Q: How does a small binder hold on to a surface where greasy side chains lie among charged ones and exposed backbone? That is the problem posed by this site on the bacterial ribonuclease VapC.

The target is: MTLPVALDTNLLVRLLTNDDPEQARRVADLIDDSSACFVPITVVLELEWVLRGAYQLPREAIIRAFRGLNAIRQLHLEQEEQVLQALEAYAKGLDFADALHLLRSEGCAALVSFDRAFVRKAGELALTPAVQQL

The starting 64-residue minibinder is: MEKKVSMEHLRAFVEIAAPKAKEYKRKGSDLEFGKSANYFFARQGDISKEELNKLIDEVLEEMQ

A model of the two together, with the target as the first chain:
């Protein structure tokens, strides 16, 4: 039994986009050859940003990509349950970073924000903890 | 344990890679695309190479 290897954002980008087939194949081989691969939650956050910003993928495609990645046997997203909940909020229109920040604030009395749209949307979705306007 | 790539998951992966797949096909690089990460995704769902290639052709046709 060996410790899992952690995957950097760019490895996942190559695997998903195939914009460098040789690198994509090397990532696939790494995952096949590993008992477990770990995706830090900061990489989860960065991946959405890269796919949306650099690859202009629509929200729906990004959601399906994450759900597909989570279906890969060897691949383990940090705080998988919270990530899946963040994806549900993202599907309902909340920015992904906002959704993830909120879900990672579990156990806090509130998440405090200047962003009125965030406060309103989180309230509409009945997310916890509450998002409070400062 | 219960993880398995579905046809719906695979379609999403194929769609994301489709711009490059179209470029590779135009250049005659079907072999490189066929050995890409999409075969890895298909294996994760016990989806055959034939079904994957049919899906890829379908997605590329829809991109017109």
């Amino acid at each position: 039994m060996t410790l899992p290897v952690a995957l950097d954002t760019n490895l996942l980008v190559r695997l998903l986009t195939n914009d460098d087939p040789e690198q994509a194949r090397r990532v696939a081989d790494l995952i096949d050859d590993s008992s477990a691969c770990f995706v830090p939650i900061t990489v989860v956050l960065e991946l959405e940003w890269v796919l949306r910003g650099a690859y202009q993928l629509p929200r729906e495609a990004i959601i399906r990509a994450f759900r597909g990645l989570n279906a890969i046997r060897q691949l383990h997203l940090e705080q998988e349950e919270q990530v899946l909940q963040a994806l549900e909020a993202y599907a309902k229109g909340l920015d992904f970073a906002d959704a993830l920040h909120l879900l990672r604030s579990e156990g806090c009395a509130a998440l405090v924000s200047f962003d009125r749209a965030f406060v309103r949307k989180a309230g509409e979705l009945a997310l916890t903890p509450a998002v409070q306007q400062l | 344990m219960e993880k398995k790539v579905s046809m719906e998951h695979l379609r999403a992966f194929v769609e994301i890679a489709a711009p490059k797949a179209k470029e590779y096909k135009r250049k005659g690089s079907d072999l490189e695309f066929g050995k890409s990460a999409n075969y890895f995704f298909a294996r994760q769902g016990d989806i055959s190479k034939e079904e994957l290639n049919k899906l890829i052709d379908e997605v590329l046709e829809e991109m017109q």

A: It has to cover the nonpolar patches while leaving polar groups either a partner or access to water. Every structure and binding outcome discussed here is computed, not measured.

Q: Take lysine in place of Tyr24. This tyrosine, in the binder's first helix, rests on target Pro21 and hydrogen-bonds to the backbone of target Asn18. Does binding rise?

A: No, it is predicted to fall. Lysine still reaches Pro21 but makes no hydrogen bond, and a flexible chain probably covers proline less well than a flat ring does.

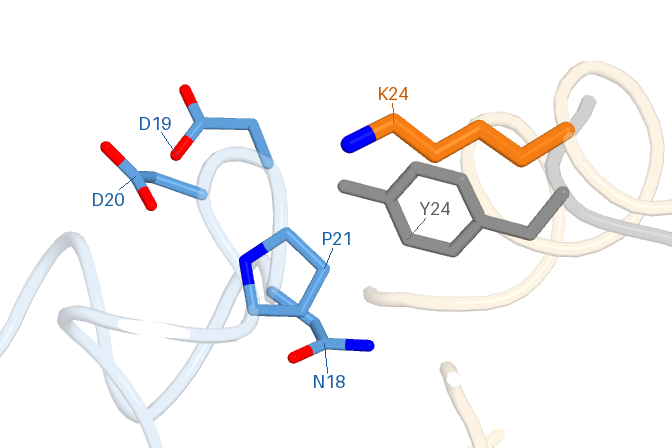
Lysine in place of Tyr24, with the old side chain gray, the new one orange, and target Asn18, Asp19, Asp20 and Pro21 blue. Each close-up shows one of several predicted models, with close polar atoms joined by dashes; the text counts only contacts that most of the models share.

Q: Binder Lys3, in the opening loop, lies along target Asn70 through Arg73 and hydrogen-bonds to the Leu75 backbone. Is tryptophan in its place likely to gain or lose affinity?

A: Likely to lose a great deal. No reliable bound arrangement emerges. The rigid indole may not fit where a slender chain runs close to the target's backbone.

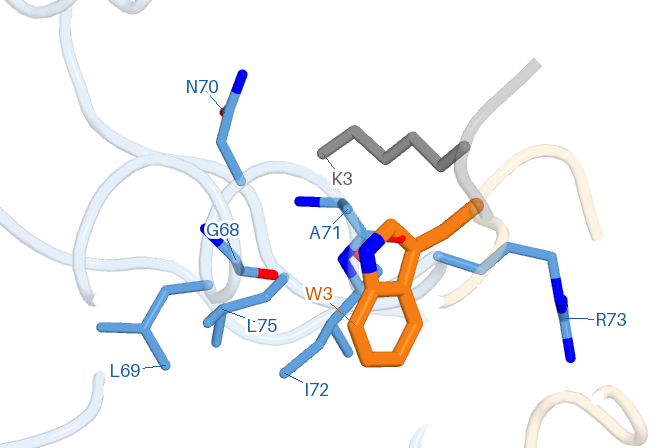
Tryptophan in place of Lys3, laid onto the earlier design's pose beside target Gly68 through Arg73 and Leu75.

Q: Phe40, in the binder's second helix, touches target Leu15, Ala28, Ile31, Asp32 and Ile72. True or false: methionine in its place would favor binding.

A: False; predicted binding is about the same, so phenylalanine stays. Methionine keeps Leu15, Ala28 and Ile31, apparently enough of this greasy patch, although the other contacts and binder Tyr24's hydrogen bond disappear.

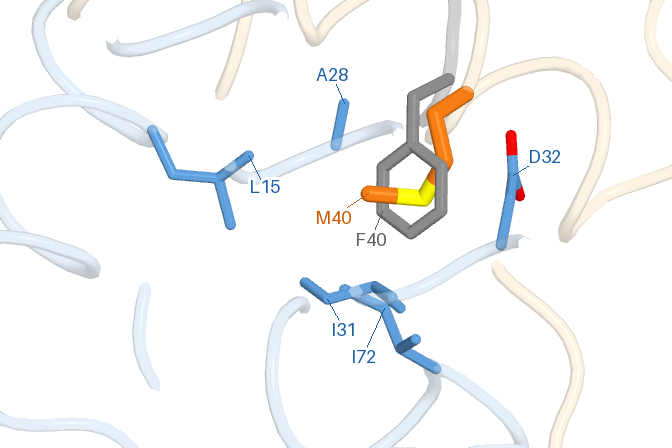
Methionine in place of Phe40, with target Leu15, Ala28, Ile31, Asp32 and Ile72.

Q: Does binding rise with glutamate in place of Phe40, against that same patch?

A: No, it falls steeply in the predictions, which cannot place the binder with confidence. Burying a negative charge among hydrocarbons, next to target Asp32, is probably costly.

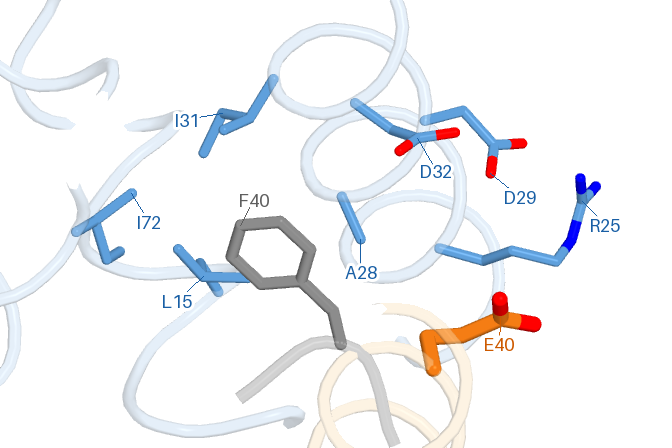
Glutamate in place of Phe40, with target residues including Leu15, Asp29, Ile31 and Asp32.

Q: And is tyrosine in place of Phe40 likely to gain or lose affinity?

A: Likely to lose it. The ring keeps its other neighbors but leaves target Leu15, and binder Tyr24 loses its hydrogen bond. Since methionine retains Leu15, the hydroxyl may be shifting the ring off a useful contact.

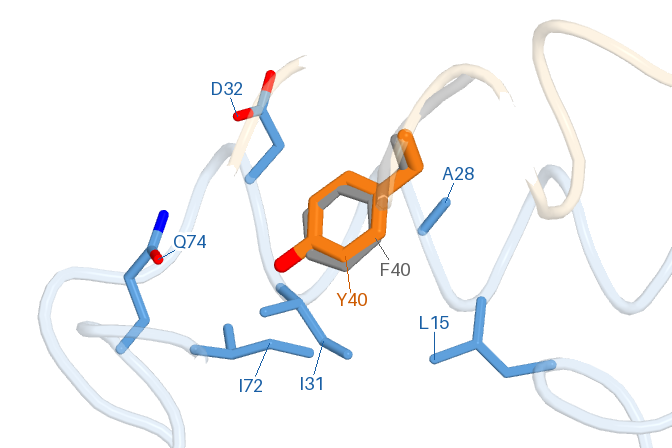
Tyrosine in place of Phe40, with target Leu15, Ala28, Ile31, Asp32, Ile72 and Gln74.

Q: Gly34, in the binder's second helix, has no lasting contact with the target. True or false: alanine in its place would favor binding.

A: True, as modelled, and this mutant becomes the best design so far. The Ala34 backbone hydrogen-bonds to target Asn18, and binder Phe33 settles against target Pro21 and Glu22, while binder Tyr24 gives up its bond to Asn18. Alanine favors a helix more than glycine does, so it may steady this stretch.

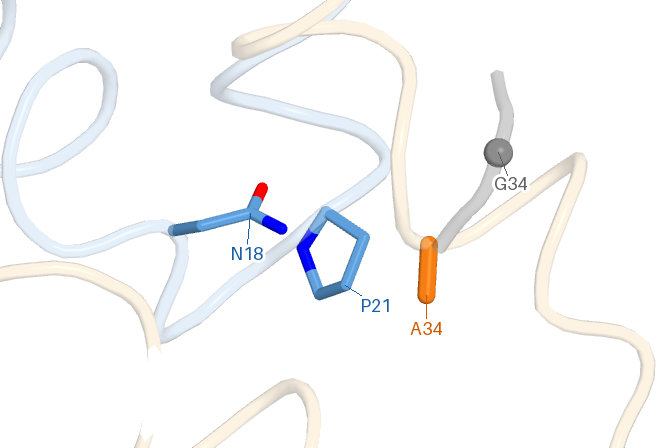
Alanine in place of Gly34, with the old binder laid onto the new pose near target Asn18 and Pro21.

Q: With Ala34 kept, consider phenylalanine in place of Ala17, a first-helix residue that only grazes target Leu16, Thr17 and Asn18. Does binding rise?

A: No, computed binding stays flat, and alanine remains. The ring meets Asn18, binder Ala34 reaches target Pro21, and binder Lys3 pairs with target Glu80. But Lys3 leaves target Asn70, and binder Ile16 leaves target Leu16 and Ala65, so gains and losses plausibly cancel.

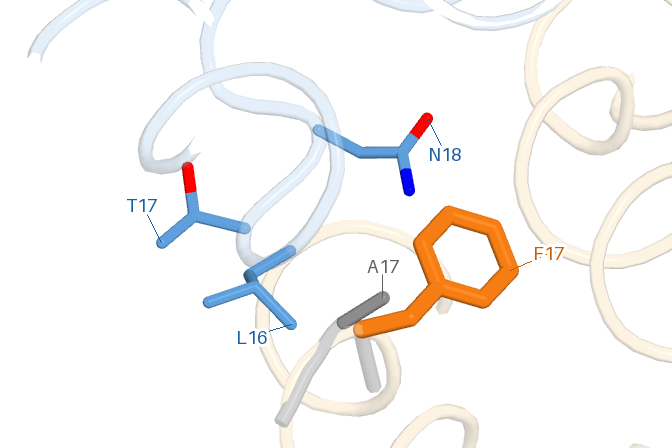
Phenylalanine in place of Ala17, with target Leu16, Thr17 and Asn18.

Q: How about leucine in place of Phe33, the second-helix ring now lying on target Pro21 and Glu22? Is affinity likely to go up or down?

A: Likely up, so Leu33 joins Ala34 in the best design so far. Leucine keeps Pro21 and trades Glu22 for target Arg25. Its compact, branched shape may fit better between the proline and the hydrocarbon stem of the arginine.

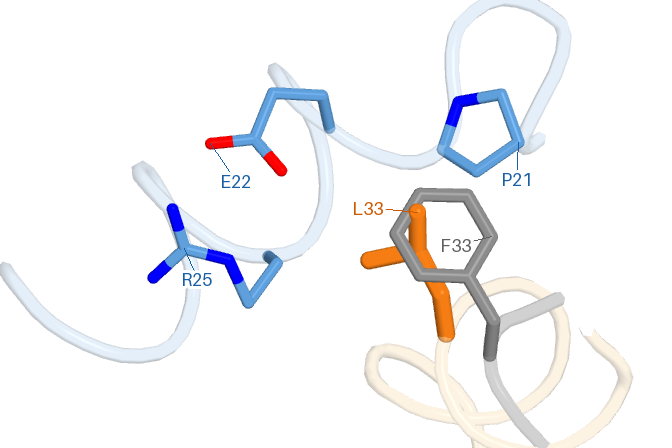
Leucine in place of Phe33, with target Pro21, Glu22 and Arg25.

Q: Arg43, in the binder's second helix, forms a salt bridge with target Asp32. True or false: lysine in its place would favor binding.

A: False; it is expected to disfavor binding. Lysine carries the same charge but hardly reaches Asp32. The bridge seems to need arginine's longer reach and broad, hydrogen-bonding tip.

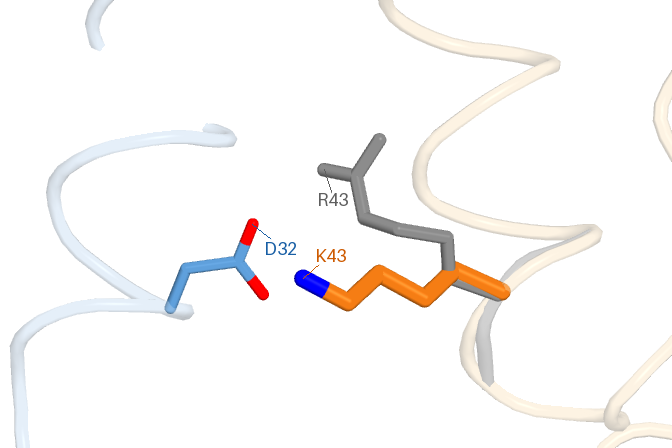
Lysine in place of Arg43, with target Asp32.

Q: Back at the light contact with target Leu16 through Asn18, does binding rise with leucine in place of Ala17?

A: No, it is predicted to drop sharply, leaving no dependable model of the complex. Size alone cannot be the reason, since phenylalanine is tolerated, albeit before Leu33 is present. Perhaps a flat ring slips in where a forked chain cannot.

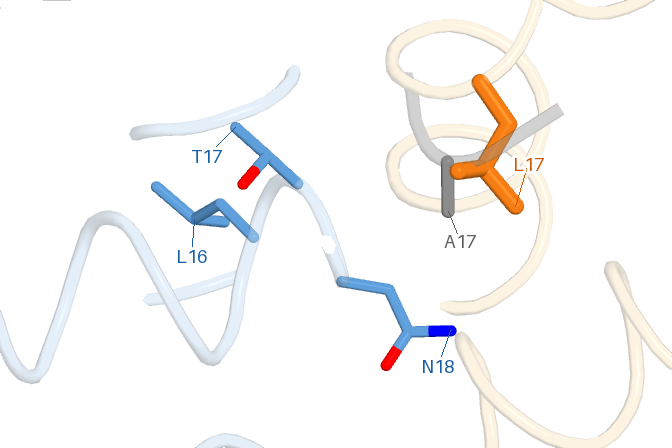
Leucine in place of Ala17, with target Leu16, Thr17 and Asn18.

Q: Arg11, in the binder's first helix, just brushes target Arg64. Would phenylalanine in its place gain or lose affinity?

A: It is expected to lose heavily. The ring finds no stable partner, while binder Lys3 adds a hydrogen bond to the target's Asn70 backbone and a salt bridge to Glu80. These contacts do not explain the loss.

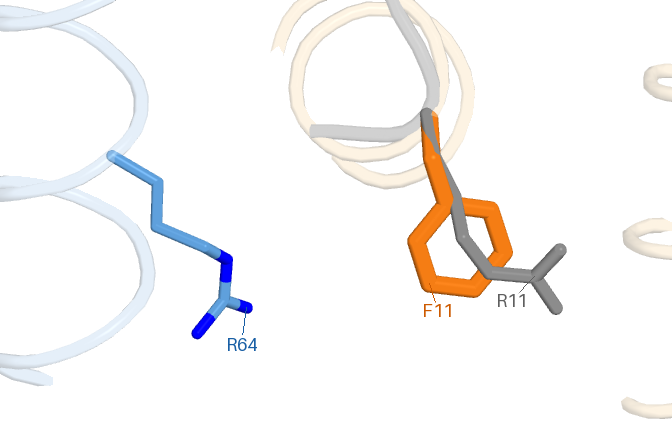
Phenylalanine in place of Arg11, with target Arg64.

Q: Ser36, in the binder's second helix, sits against target Arg25. True or false: isoleucine in its place would favor binding.

A: False; the predictions strongly disfavor it and give no trustworthy placement. A bulky side chain that branches next to the backbone may crowd a spot where the helix approaches the target closely.

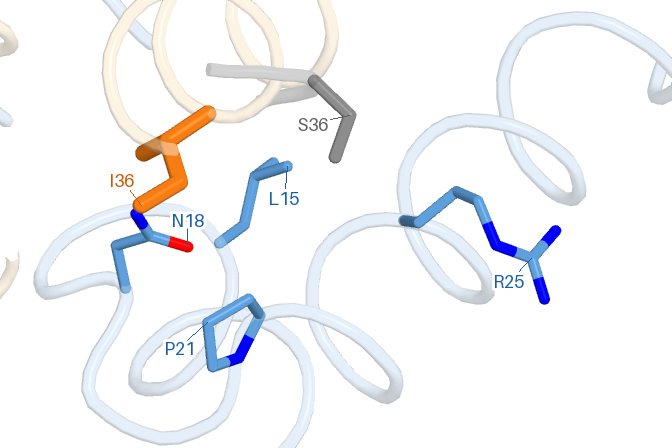
Isoleucine in place of Ser36, laid onto the earlier design's pose near target Leu15, Asn18, Pro21 and Arg25.

Q: Lys20, in the binder's first helix, leans on target Asn18 and Asp19. Does binding rise with leucine in its place?

A: No, modelled binding falls a long way. Leucine keeps those neighbors and adds target Pro21, and binder Lys3 bonds to the target's Asn70 backbone. However, binder Gln44 loses hydrogen bonds to target Gln74 and the Arg73 backbone. Removing a positive charge beside Asp19 may unsettle how the whole binder sits.

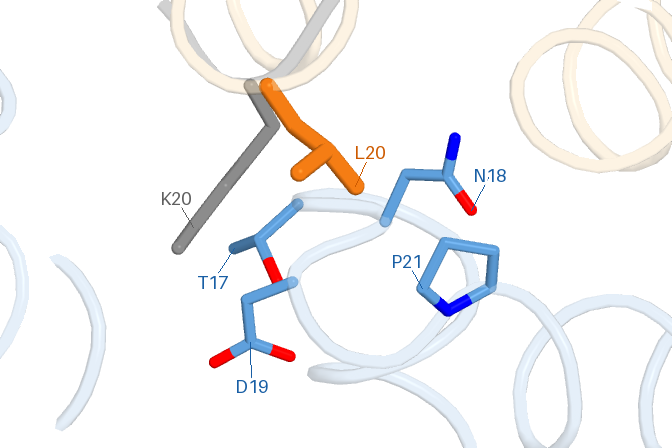
Leucine in place of Lys20, with target Thr17, Asn18, Asp19 and Pro21.

Q: Is tryptophan in place of Leu33, which covers target Pro21 and Arg25, likely to gain or lose affinity?

A: Likely to lose a lot. Tryptophan makes no consistent contact, and binder Ala34 loses its backbone bond to target Asn18. With leucine also ahead of phenylalanine, room here appears limited.

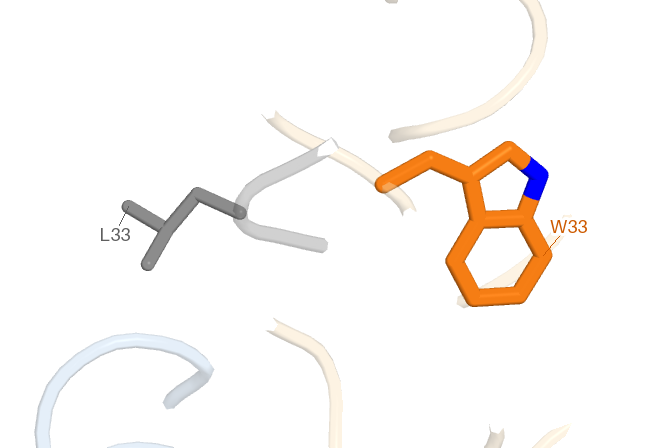
Tryptophan in place of Leu33, with the old binder laid onto the new pose and no target residue near enough to draw.

Q: Phe13, in the binder's first helix, nestles against target Leu16, Gly68 and Leu69. True or false: serine in its place would favor binding.

A: False; predicted binding weakens. Serine only skims Leu16, probably leaving a nonpolar hollow unfilled. Binder Lys3 gains bonds to target Glu80 and the Asn70 backbone, and binder His9 reaches target Arg67, but these apparently do not compensate.

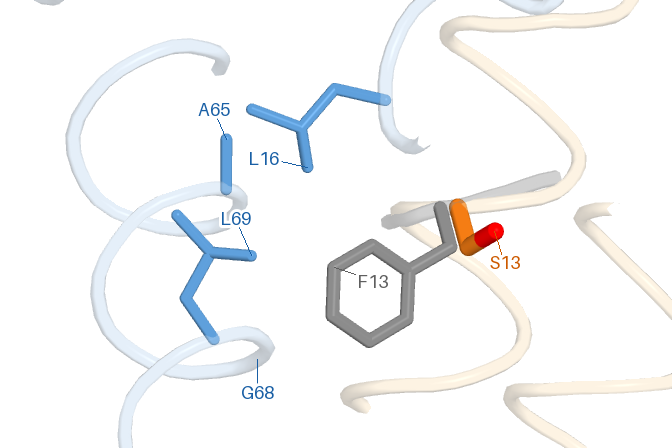
Serine in place of Phe13, with target Leu16, Ala65, Gly68 and Leu69.

Q: Binder Phe40 still covers the patch around target Leu15 and Ile31. With Leu33 and Ala34 present, does binding rise with tyrosine in its place?

A: No, it is again computed to fall, and again the ring leaves Leu15. Binder Gln44 also loses its hydrogen bonds, although binder Lys3 gains bonds to target Asn70 and Glu80, and binder Lys20 to the target's Asp19 backbone. The repeat suggests that the hydroxyl suits this patch poorly.

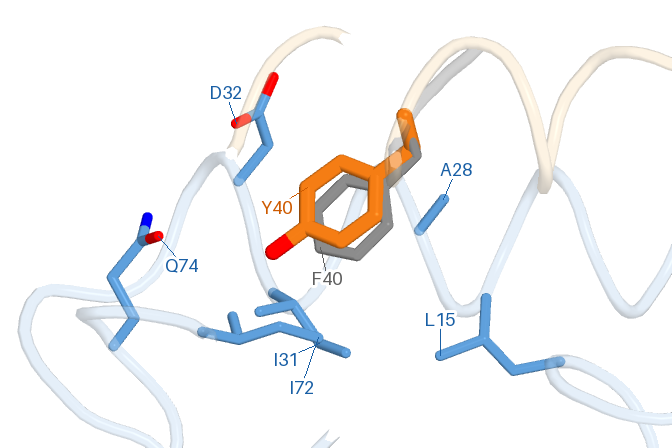
Tyrosine in place of Phe40, beside target Leu15, Ala28, Ile31, Asp32, Ile72 and Gln74.

Q: Val5, in the binder's opening loop, touches target Ala71. Is phenylalanine in its place likely to gain or lose affinity?

A: Likely neither; predicted affinity holds, and valine stays. The ring spreads over target Gly68, Ala71 and Ile72, while binder Lys3, His9 and Phe13 pick up target Glu80, Ala71 and Ala65, respectively. Possibly offsetting that, the backbone bond from binder Lys4 to Ala71 breaks, Lys3 leaves Ile72, and binder Ile16 leaves target Thr17.

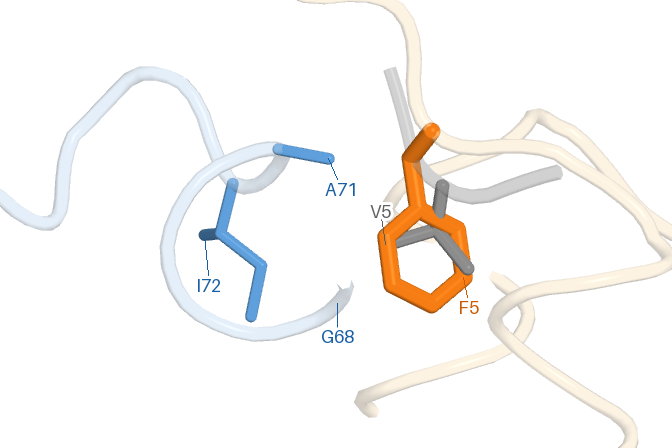
Phenylalanine in place of Val5, with target Gly68, Ala71 and Ile72.

Q: Ala21, in the binder's first helix, has no regular partner on the target. True or false: isoleucine in its place would favor binding.

A: True, by prediction, and the substitution is kept. Isoleucine only grazes target Asn18, but binder His9 gains target Arg67 and binder Phe13 gains target Ala65, while binder Ile16 leaves target Thr17. The benefit may be indirect, through a small change in how the helix sits.

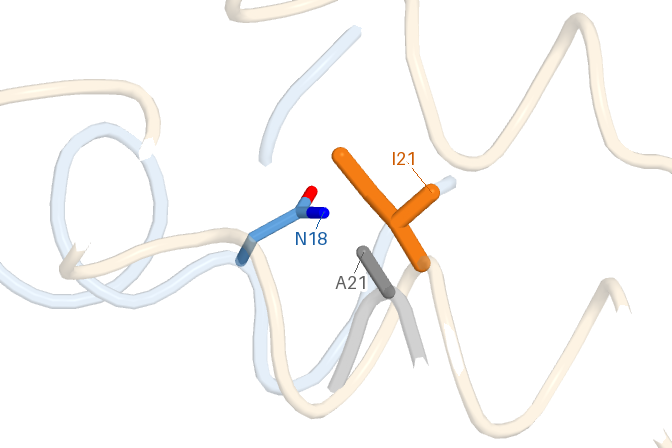
Isoleucine in place of Ala21, with target Asn18.

Q: Which design comes out best overall?

A: The one carrying Ile21, Leu33 and Ala34. It is predicted to bind far better than the start, with a confidently modelled interface.

Its sequence is: MEKKVSMEHLRAFVEIAAPKIKEYKRKGSDLELAKSANYFFARQGDISKEELNKLIDEVLEEMQ

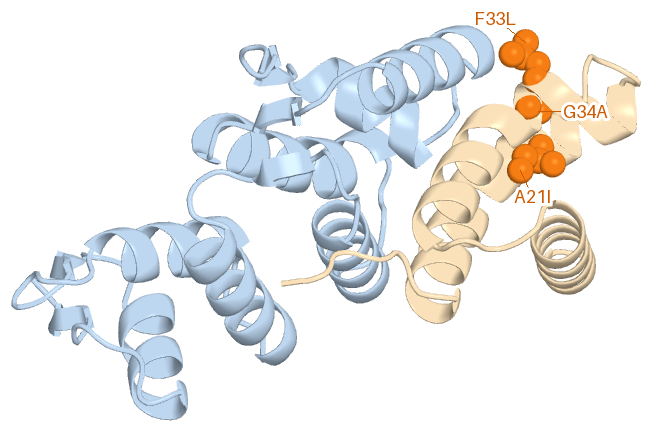
The whole final complex, with the target pale blue, the binder pale orange, and the side chains that differ from the start as orange spheres.

Q: So what does this target want from a binder?

A: The predictions favor nonpolar anchors: binder Phe13 over target Leu16 and Leu69, and Phe40, supported by Phe41, over target Leu15 and Ile72. Methionine can serve at position 40, but tyrosine and especially glutamate are disfavored, as is serine at 13.

Around those anchors they favor long polar side chains: binder Lys3 along the target's backbone near Leu75, Lys20 beside target Asp19, Arg43 paired with target Asp32, and Gln44 bonding to target Arg73 and Gln74. Near target Asn18 and Pro21, they prefer a binder with tyrosine at 24, medium-sized leucine at 33, helix-friendly alanine at 34 and isoleucine at 21.

They weigh heavily against tryptophan at binder positions 3 or 33, isoleucine at 36, leucine at 17 or 20, and phenylalanine at 11. Extra hydrophobic bulk seldom helps predicted binding here, and a position with little target contact is not necessarily free to change.